User: The target is a DUF402 domain-containing protein from Clostridia incertae sedis.

Target sequence: MKQVYRKDIRRAHWRRVTRRAFACADFEAPGLSGEVALLRMDEVREPLLVQDGKAGTCIADTGFFWLQVAPRARHWWLTAAIKPDGGIVQYYFDITLENDIRSGGGSSFLDLFLDVVLIPGGGVYTLDQDELDGALRAGEITPQQHALAVREAAALCRALPAREGELAAFCREWFERLRERLAPDA

Starting binder sequence: SKEEEKKKQEYKDKGLKIARAYRKYGMLKKEAEEQLNKLKEEFEEKFGLTKEDDEFFNKLLIN

In silico complex, binder last:
Amino acid sequence: MKQVYRKDIRRAHWRRVTRRAFACADFEAPGLSGEVALLRMDEVREPLLVQDGKAGTCIADTGFFWLQVAPRARHWWLTAAIKPDGGIVQYYFDITLENDIRSGGGSSFLDLFLDVVLIPGGGVYTLDQDELDGALRAGEITPQQHALAVREAAALCRALPAREGELAAFCREWFERLRERLAPDA
Amino acid sequence: SKEEEKKKQEYKDKGLKIARAYRKYGMLKKEAEEQLNKLKEEFEEKFGLTKEDDEFFNKLLIN
Repeated sequence: MKQVYRKDIRRAHWRRVTRRAFACADFEAPGLSGEVALLRMDEVREPLLVQDGKAGTCIADTGFFWLQVAPRARHWWLTAAIKPDGGIVQYYFDITLENDIRSGGGSSFLDLFLDVVLIPGGGVYTLDQDELDGALRAGEITPQQHALAVREAAALCRALPAREGELAAFCREWFERLRERLAPDA
Repeated sequence: SKEEEKKKQEYKDKGLKIARAYRKYGMLKKEAEEQLNKLKEEFEEKFGLTKEDDEFFNKLLIN
């Protein structure tokens, strides 16, 4: 699988955000461990809007935060988009082939194209099936990797509705803890 | 033909990659529009442009 599909927890090559603050920590919970990180977008070239069946929802702009949860031994990577007032806009799960978990903001993953989105108080959606299918047609992933992505996305879609409260509490706690560690906006 | 449709799909898959780069890899919207416009022009030169093909390319950045 091509290295171009690797994303790092710092989002170091994300040109949309021109000035930022970053904090991270190791986390452990029952049956789950890894790295959490908080990125504050101090200056953004243009907002990022995503479609949710109506007018676009903003998930990145000046003053927004992205809280990332990077688990060991899983095939998902969570990004919670958080408004300047602290409200969570969406929970975005990249489906991943591999999560490489390193302390100190060294974590990264290989994107497996398929994504699951949970909208607070709304529904759960799988996105970008056509991009996953295109990667298979191009020989960039194997049939086994394609099946893995579909299976892991389906498992998330089944599990998330009953666990939204738990997810929100986890994200709220780590947002508050990491926010205190961010450098002041200069 | 079957071969023509396969080649058309290859172009559409390239369009999907550009759209993903915009949404998920931080490509700026202007840069993505320039690349998609060029890709669409190449597609039209090789295959012509049906209404369905036109709609496909025009919607990539609003996915």

Expert: The structures here, and every verdict on whether a mutation raises, lowers or preserves binding, are computed rather than measured.

User: The binder's last residue, N63, just grazes target Q51. If we swap in N63S, does the binder hold on any differently?

Expert: Yes, it is predicted to hold on better. S63 makes no lasting contact with the target, so the contacts don't explain the gain. This mutant becomes the running best.

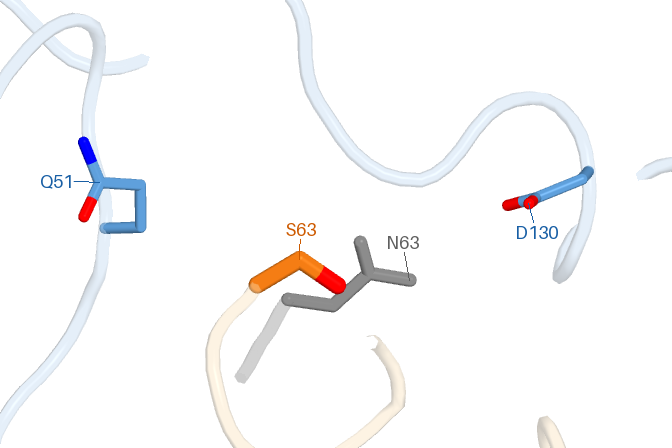
N63S beside target Q51 and D130, with the old side chain gray, the new one orange and target residues blue. In every panel, a dashed line is a polar contact in that particular model; the discussion ignores those that don't recur across predictions.

User: Next come R20K, G26A and K29T together. In helix 1, R20 forms salt bridges with target D111, D115, D128 and E131, hydrogen-bonds to the F113 backbone and rests against F113 and E131. Loop residue G26 brushes target W14 and R15, and K29 in helix 2 has a backbone hydrogen bond to target E46. Does this mutant stick better?

Expert: No, predicted binding is far worse, and no reliable bound arrangement emerges. Lysine may be unable to span the acidic cluster as arginine's broad guanidinium group does, or the loop may need glycine's flexibility. No single mutation can be blamed.

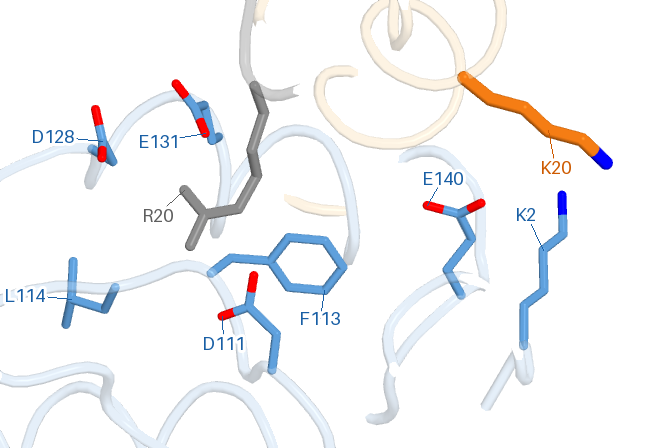
R20K, laid onto the earlier design's pose, near target D111, F113, D128 and E131.

User: Tell me if K24R, K29R and K30E compromise binding. K24, in helix 1, has a backbone hydrogen bond to target K7, lies against Y92 and pairs with D115. K29 has its backbone bond to target E46, and K30 makes no steady contact.

Expert: They don't; predicted binding strengthens, making this the running best. R24 keeps the K7 bond and Y92 packing, hydrogen-bonds to Y92, and trades D115 for salt bridges with target D52 and D128. R29 keeps the backbone bond, E30 stays clear, and binder R20 now sits near the like-charged target K7. Arginine's reach at 24 is a plausible cause, though it isn't tested alone.

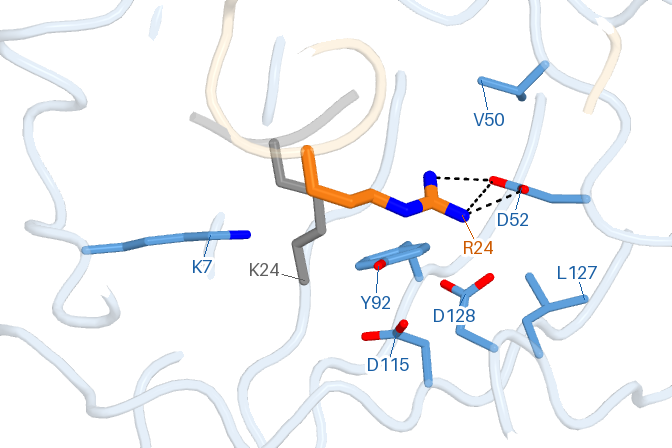
K24R among target K7, D52, Y92, D115 and D128.

User: Binder loop residue Y25 packs against target Y5, K7 and D111 and hydrogen-bonds to D111. Does Y25D change the hold?

Expert: Yes, the modelled hold weakens. D25 forms a salt bridge with target K7, but the ring's packing and the D111 bond disappear, as does binder R24's backbone bond to K7. A charge pair seems a poor substitute for tyrosine's ring and hydroxyl.

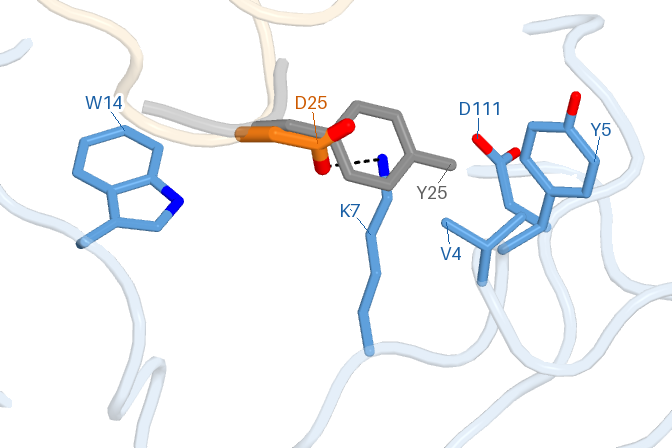
Y25D near target Y5, K7 and D111.

User: In helix 1, D13 pairs with target R137, L16 leans on target D130 and E131, and Y22 on target L48. Do D13Y, L16P and Y22P together improve binding?

Expert: No, the prediction is far worse, with no convincing placement on the target. Proline lacks the backbone NH that a helix relies on, so the prolines probably distort the main binding helix. Their effect can't be separated from that of D13Y.

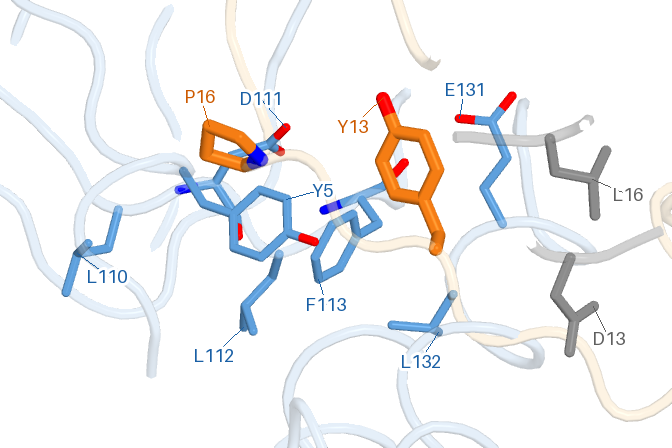
D13Y and L16P, laid onto the earlier design's pose, near target Y5, F113 and E131.

User: Take L16 alone, resting on target D130 and E131. Does L16R compromise binding?

Expert: Yes, predicted binding suffers. R16 keeps that packing and adds a salt bridge with target D130, but its charge also comes close to target R137. That repulsion may outweigh the new pair, which would make neutral leucine the better fit.

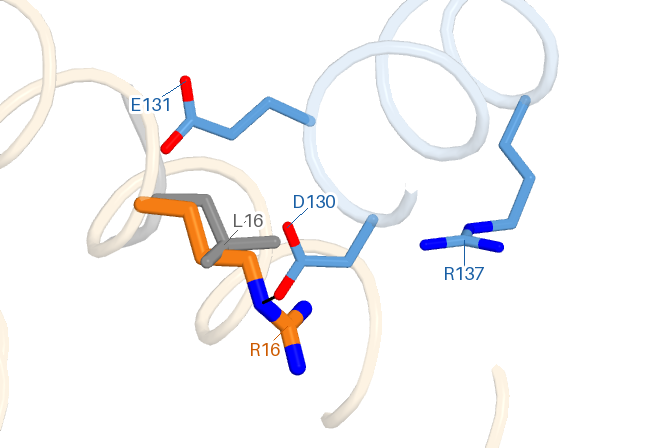
L16R beside target D130, E131 and R137.

User: Suppose we swap in D13Y, L28F and R29Y. D13 pairs with target R137, loop residue L28 packs against target R16, R45 and E46, and R29 has the backbone bond to E46. Is the hold any different?

Expert: Yes, it is predicted to be far weaker. Y13 lies against target G134, A135, A138 and E140 and hydrogen-bonds to E140. F28 adds target R15 to its neighbours, and Y29 keeps the backbone bond. However, binder D13's salt bridge and Q9's packing with R137 are gone, as is binder R24's bridge to D128. The added aromatic contact may not repay those losses, though each mutation's share is unknown.

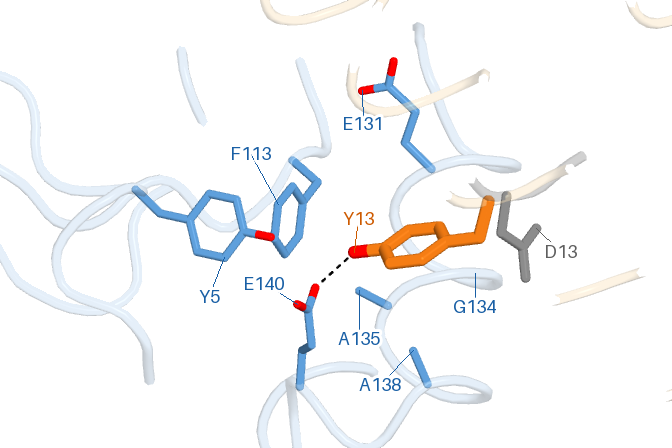
D13Y near target G134, A135, A138 and E140.

User: K17 in helix 1 pairs with target E140, E31 in helix 2 pairs with target R15, and S63 skims target L49, V50 and Q51. Does the binder stick better with K17R, E31M and S63E?

Expert: No, computed binding is far worse, and the bound position becomes uncertain. Methionine cannot keep the salt bridge to target R15, which may contribute, but with no dependable structure and all three changed together, the cause stays open.

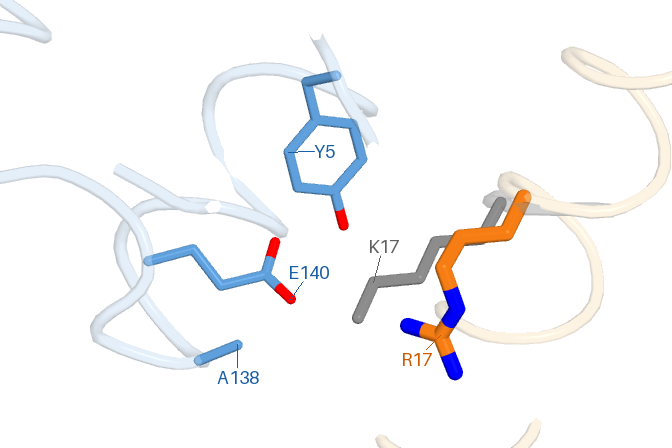
K17R near target Y5, A138 and E140.

User: Tell me if Y22N compromises binding. The binder's tyrosine rests on target L48.

Expert: Yes, severely, according to the prediction. N22 has a backbone hydrogen bond to target R16, but the L48 packing is lost, along with binder R24's salt bridge to target D52. A small polar side chain probably cannot cover the leucine as the ring does.

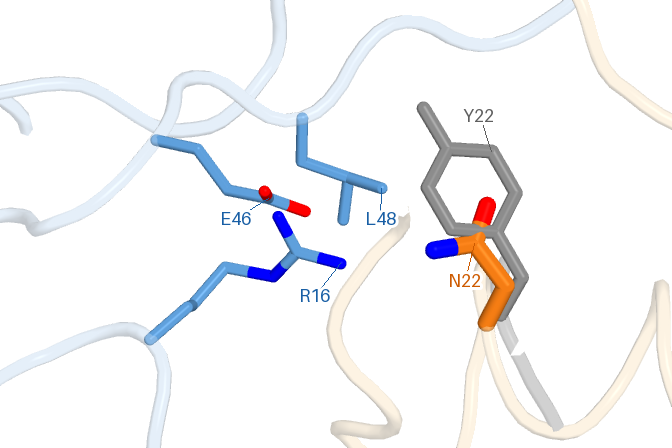
Y22N near target R16, E46 and L48.

User: E4, early in helix 1, has no steady contact with the target. Does swapping in E4I alter the hold?

Expert: Yes, the predicted hold improves, and this becomes the running best. I4 doesn't engage the target either, but at the binder's other end S63 now packs against target L49 and hydrogen-bonds to its backbone. Any effect is presumably indirect, and the contacts don't show how it arises.

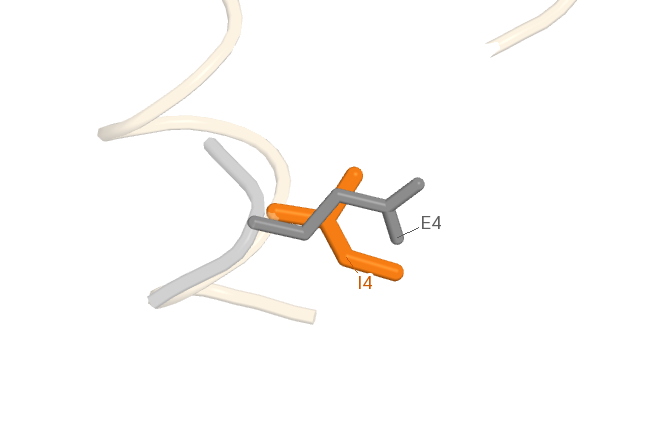
E4I, with no target residue close enough to be drawn.

User: Binder R24 pairs with target D52 and D128, packs against and hydrogen-bonds to Y92, and has a backbone bond to K7. Does R24E make it stick better?

Expert: No, modelled binding is far worse. E24 keeps the Y92 contacts and forms a salt bridge with target K7, but it loses the aspartate pairings and puts negative charge near target D94 and D115. Binder M27's backbone bond to target R16 and S63's contacts with target L49 also vanish. This acidic pocket appears to need a positive partner.

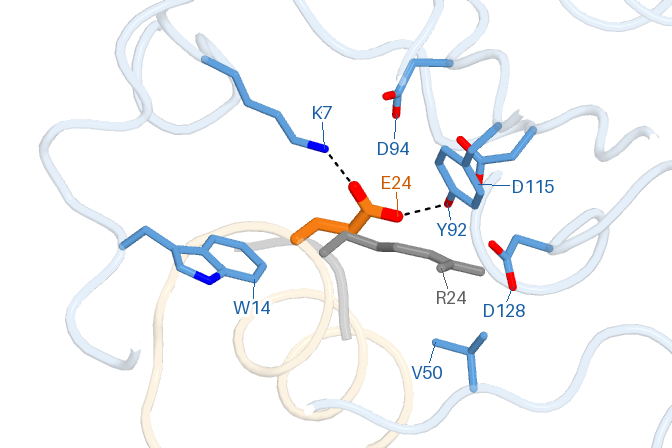
R24E among target K7, Y92, D94, D115 and D128.

User: Binder K17 has its salt bridge with target E140. Does K17Y compromise binding?

Expert: Yes, binding is predicted to weaken. Y17 packs against target Y5 instead, and binder R24 loses its backbone bond to target K7. The ring contact apparently doesn't make up for the lost charge pair.

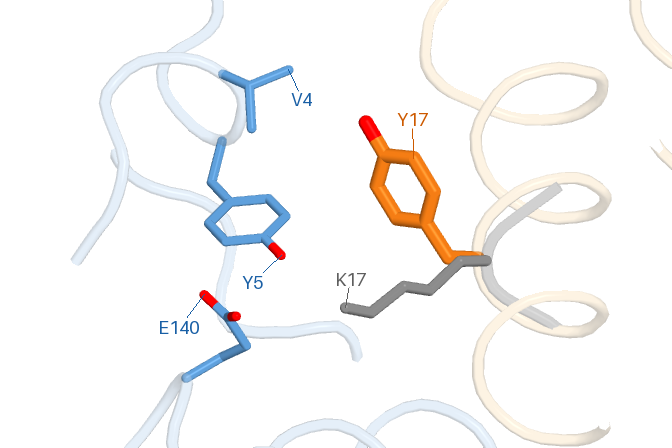
K17Y near target V4, Y5 and E140.

User: Back to Y25, which lies against target Y5, K7 and D111 and hydrogen-bonds to D111. Does the hold change with Y25M?

Expert: Yes, the computed hold is far weaker. M25 packs only against target K7, while binder R24 loses its backbone bond to K7 and S63 its packing on target L49. Hydrophobicity alone seems insufficient, as methionine has neither the flat ring nor the hydroxyl.

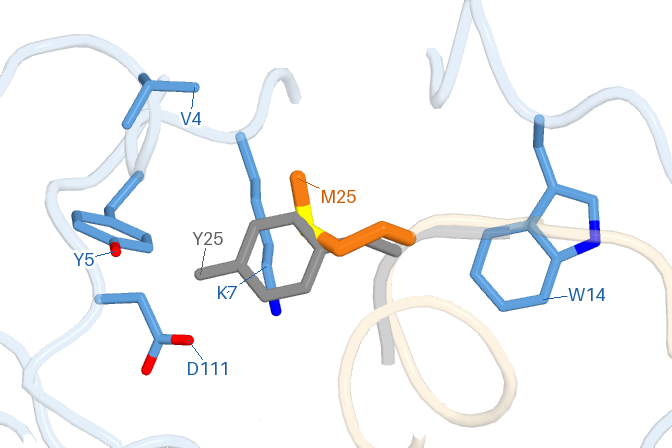
Y25M near target Y5, K7 and D111.

User: Does Y25W, replacing that same tyrosine with a larger aromatic, improve binding?

Expert: No, predicted binding is far worse. W25 lies against target Y5, R6, K7 and H13 but no longer engages D111. Aspartate, methionine and tryptophan all lose the D111 hydrogen bond, suggesting that the site favors tyrosine's particular shape and hydroxyl.

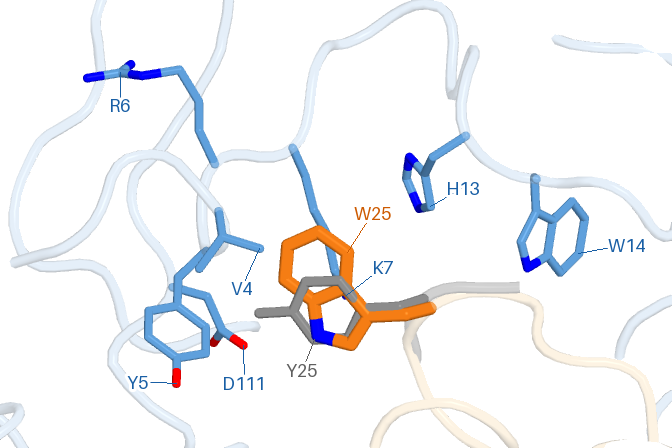
Y25W near target Y5, R6, K7, H13 and D111.

User: Tell me if K6A, R23L and E45K compromise binding. Binder K6 in helix 1 and E45 in helix 2 make no steady target contact, and in the running best R23, in helix 1, only brushes target W14 and L48.

Expert: They don't; predicted binding strengthens, and this mutant becomes the running best. A6 and K45 stay clear of the target, while L23 lightly touches target W14, L48, L49 and V50. Leucine may suit that nonpolar patch better than arginine, but the contacts are faint and no mutation can be credited individually.

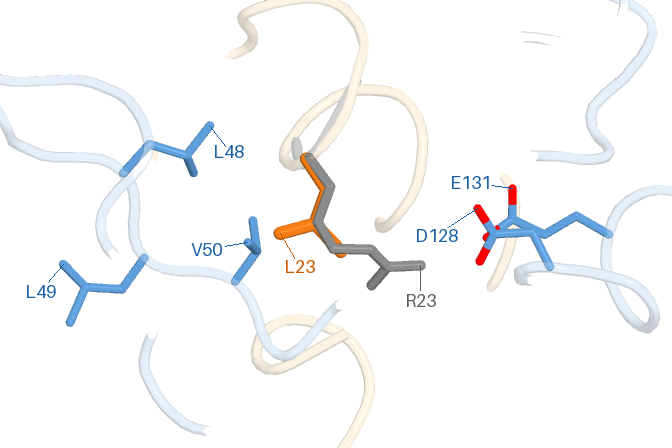
R23L near target L48, L49, V50, D128 and E131.

User: Which design is best overall, and what does this target want?

Expert: The best carries E4I, K6A, R23L, K24R, K29R, K30E, E45K and N63S, and is predicted to bind far better than the start, with a confidently modelled interface.

Final binder sequence: SKEIEAKKQEYKDKGLKIARAYLRYGMLREEAEEQLNKLKEEFEKKFGLTKEDDEFFNKLLIS

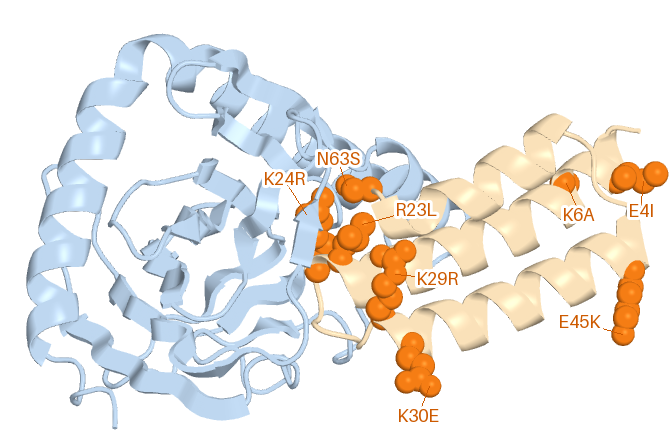
The whole final complex, with the target pale blue, the binder pale orange and side chains that differ from the start as orange spheres.

The predictions favor an intact helix 1 presenting positive side chains to the target's acidic pocket: R20 toward D94, D111, D115, D128 and E131, and R24 toward D52, D128 and Y92. They favor tyrosine at binder 22 to cover target L48, and at 25 to pack against target Y5 and K7 and hydrogen-bond to D111.

Along the same helix, they favor neutral L16 and the pairing of binder K17 with target E140. Binder D13 pairing with target R137, L28 packing near target R45 and the backbone bond from 29 to target E46 all persist, though these positions change only in combinations.

They disfavor negative charge at binder 24, positive charge at 16, tyrosine at 17, asparagine at 22, every replacement tried at 25 and, probably, prolines in helix 1. A new salt bridge or a bigger ring doesn't ensure better predicted binding when it displaces a well-matched contact.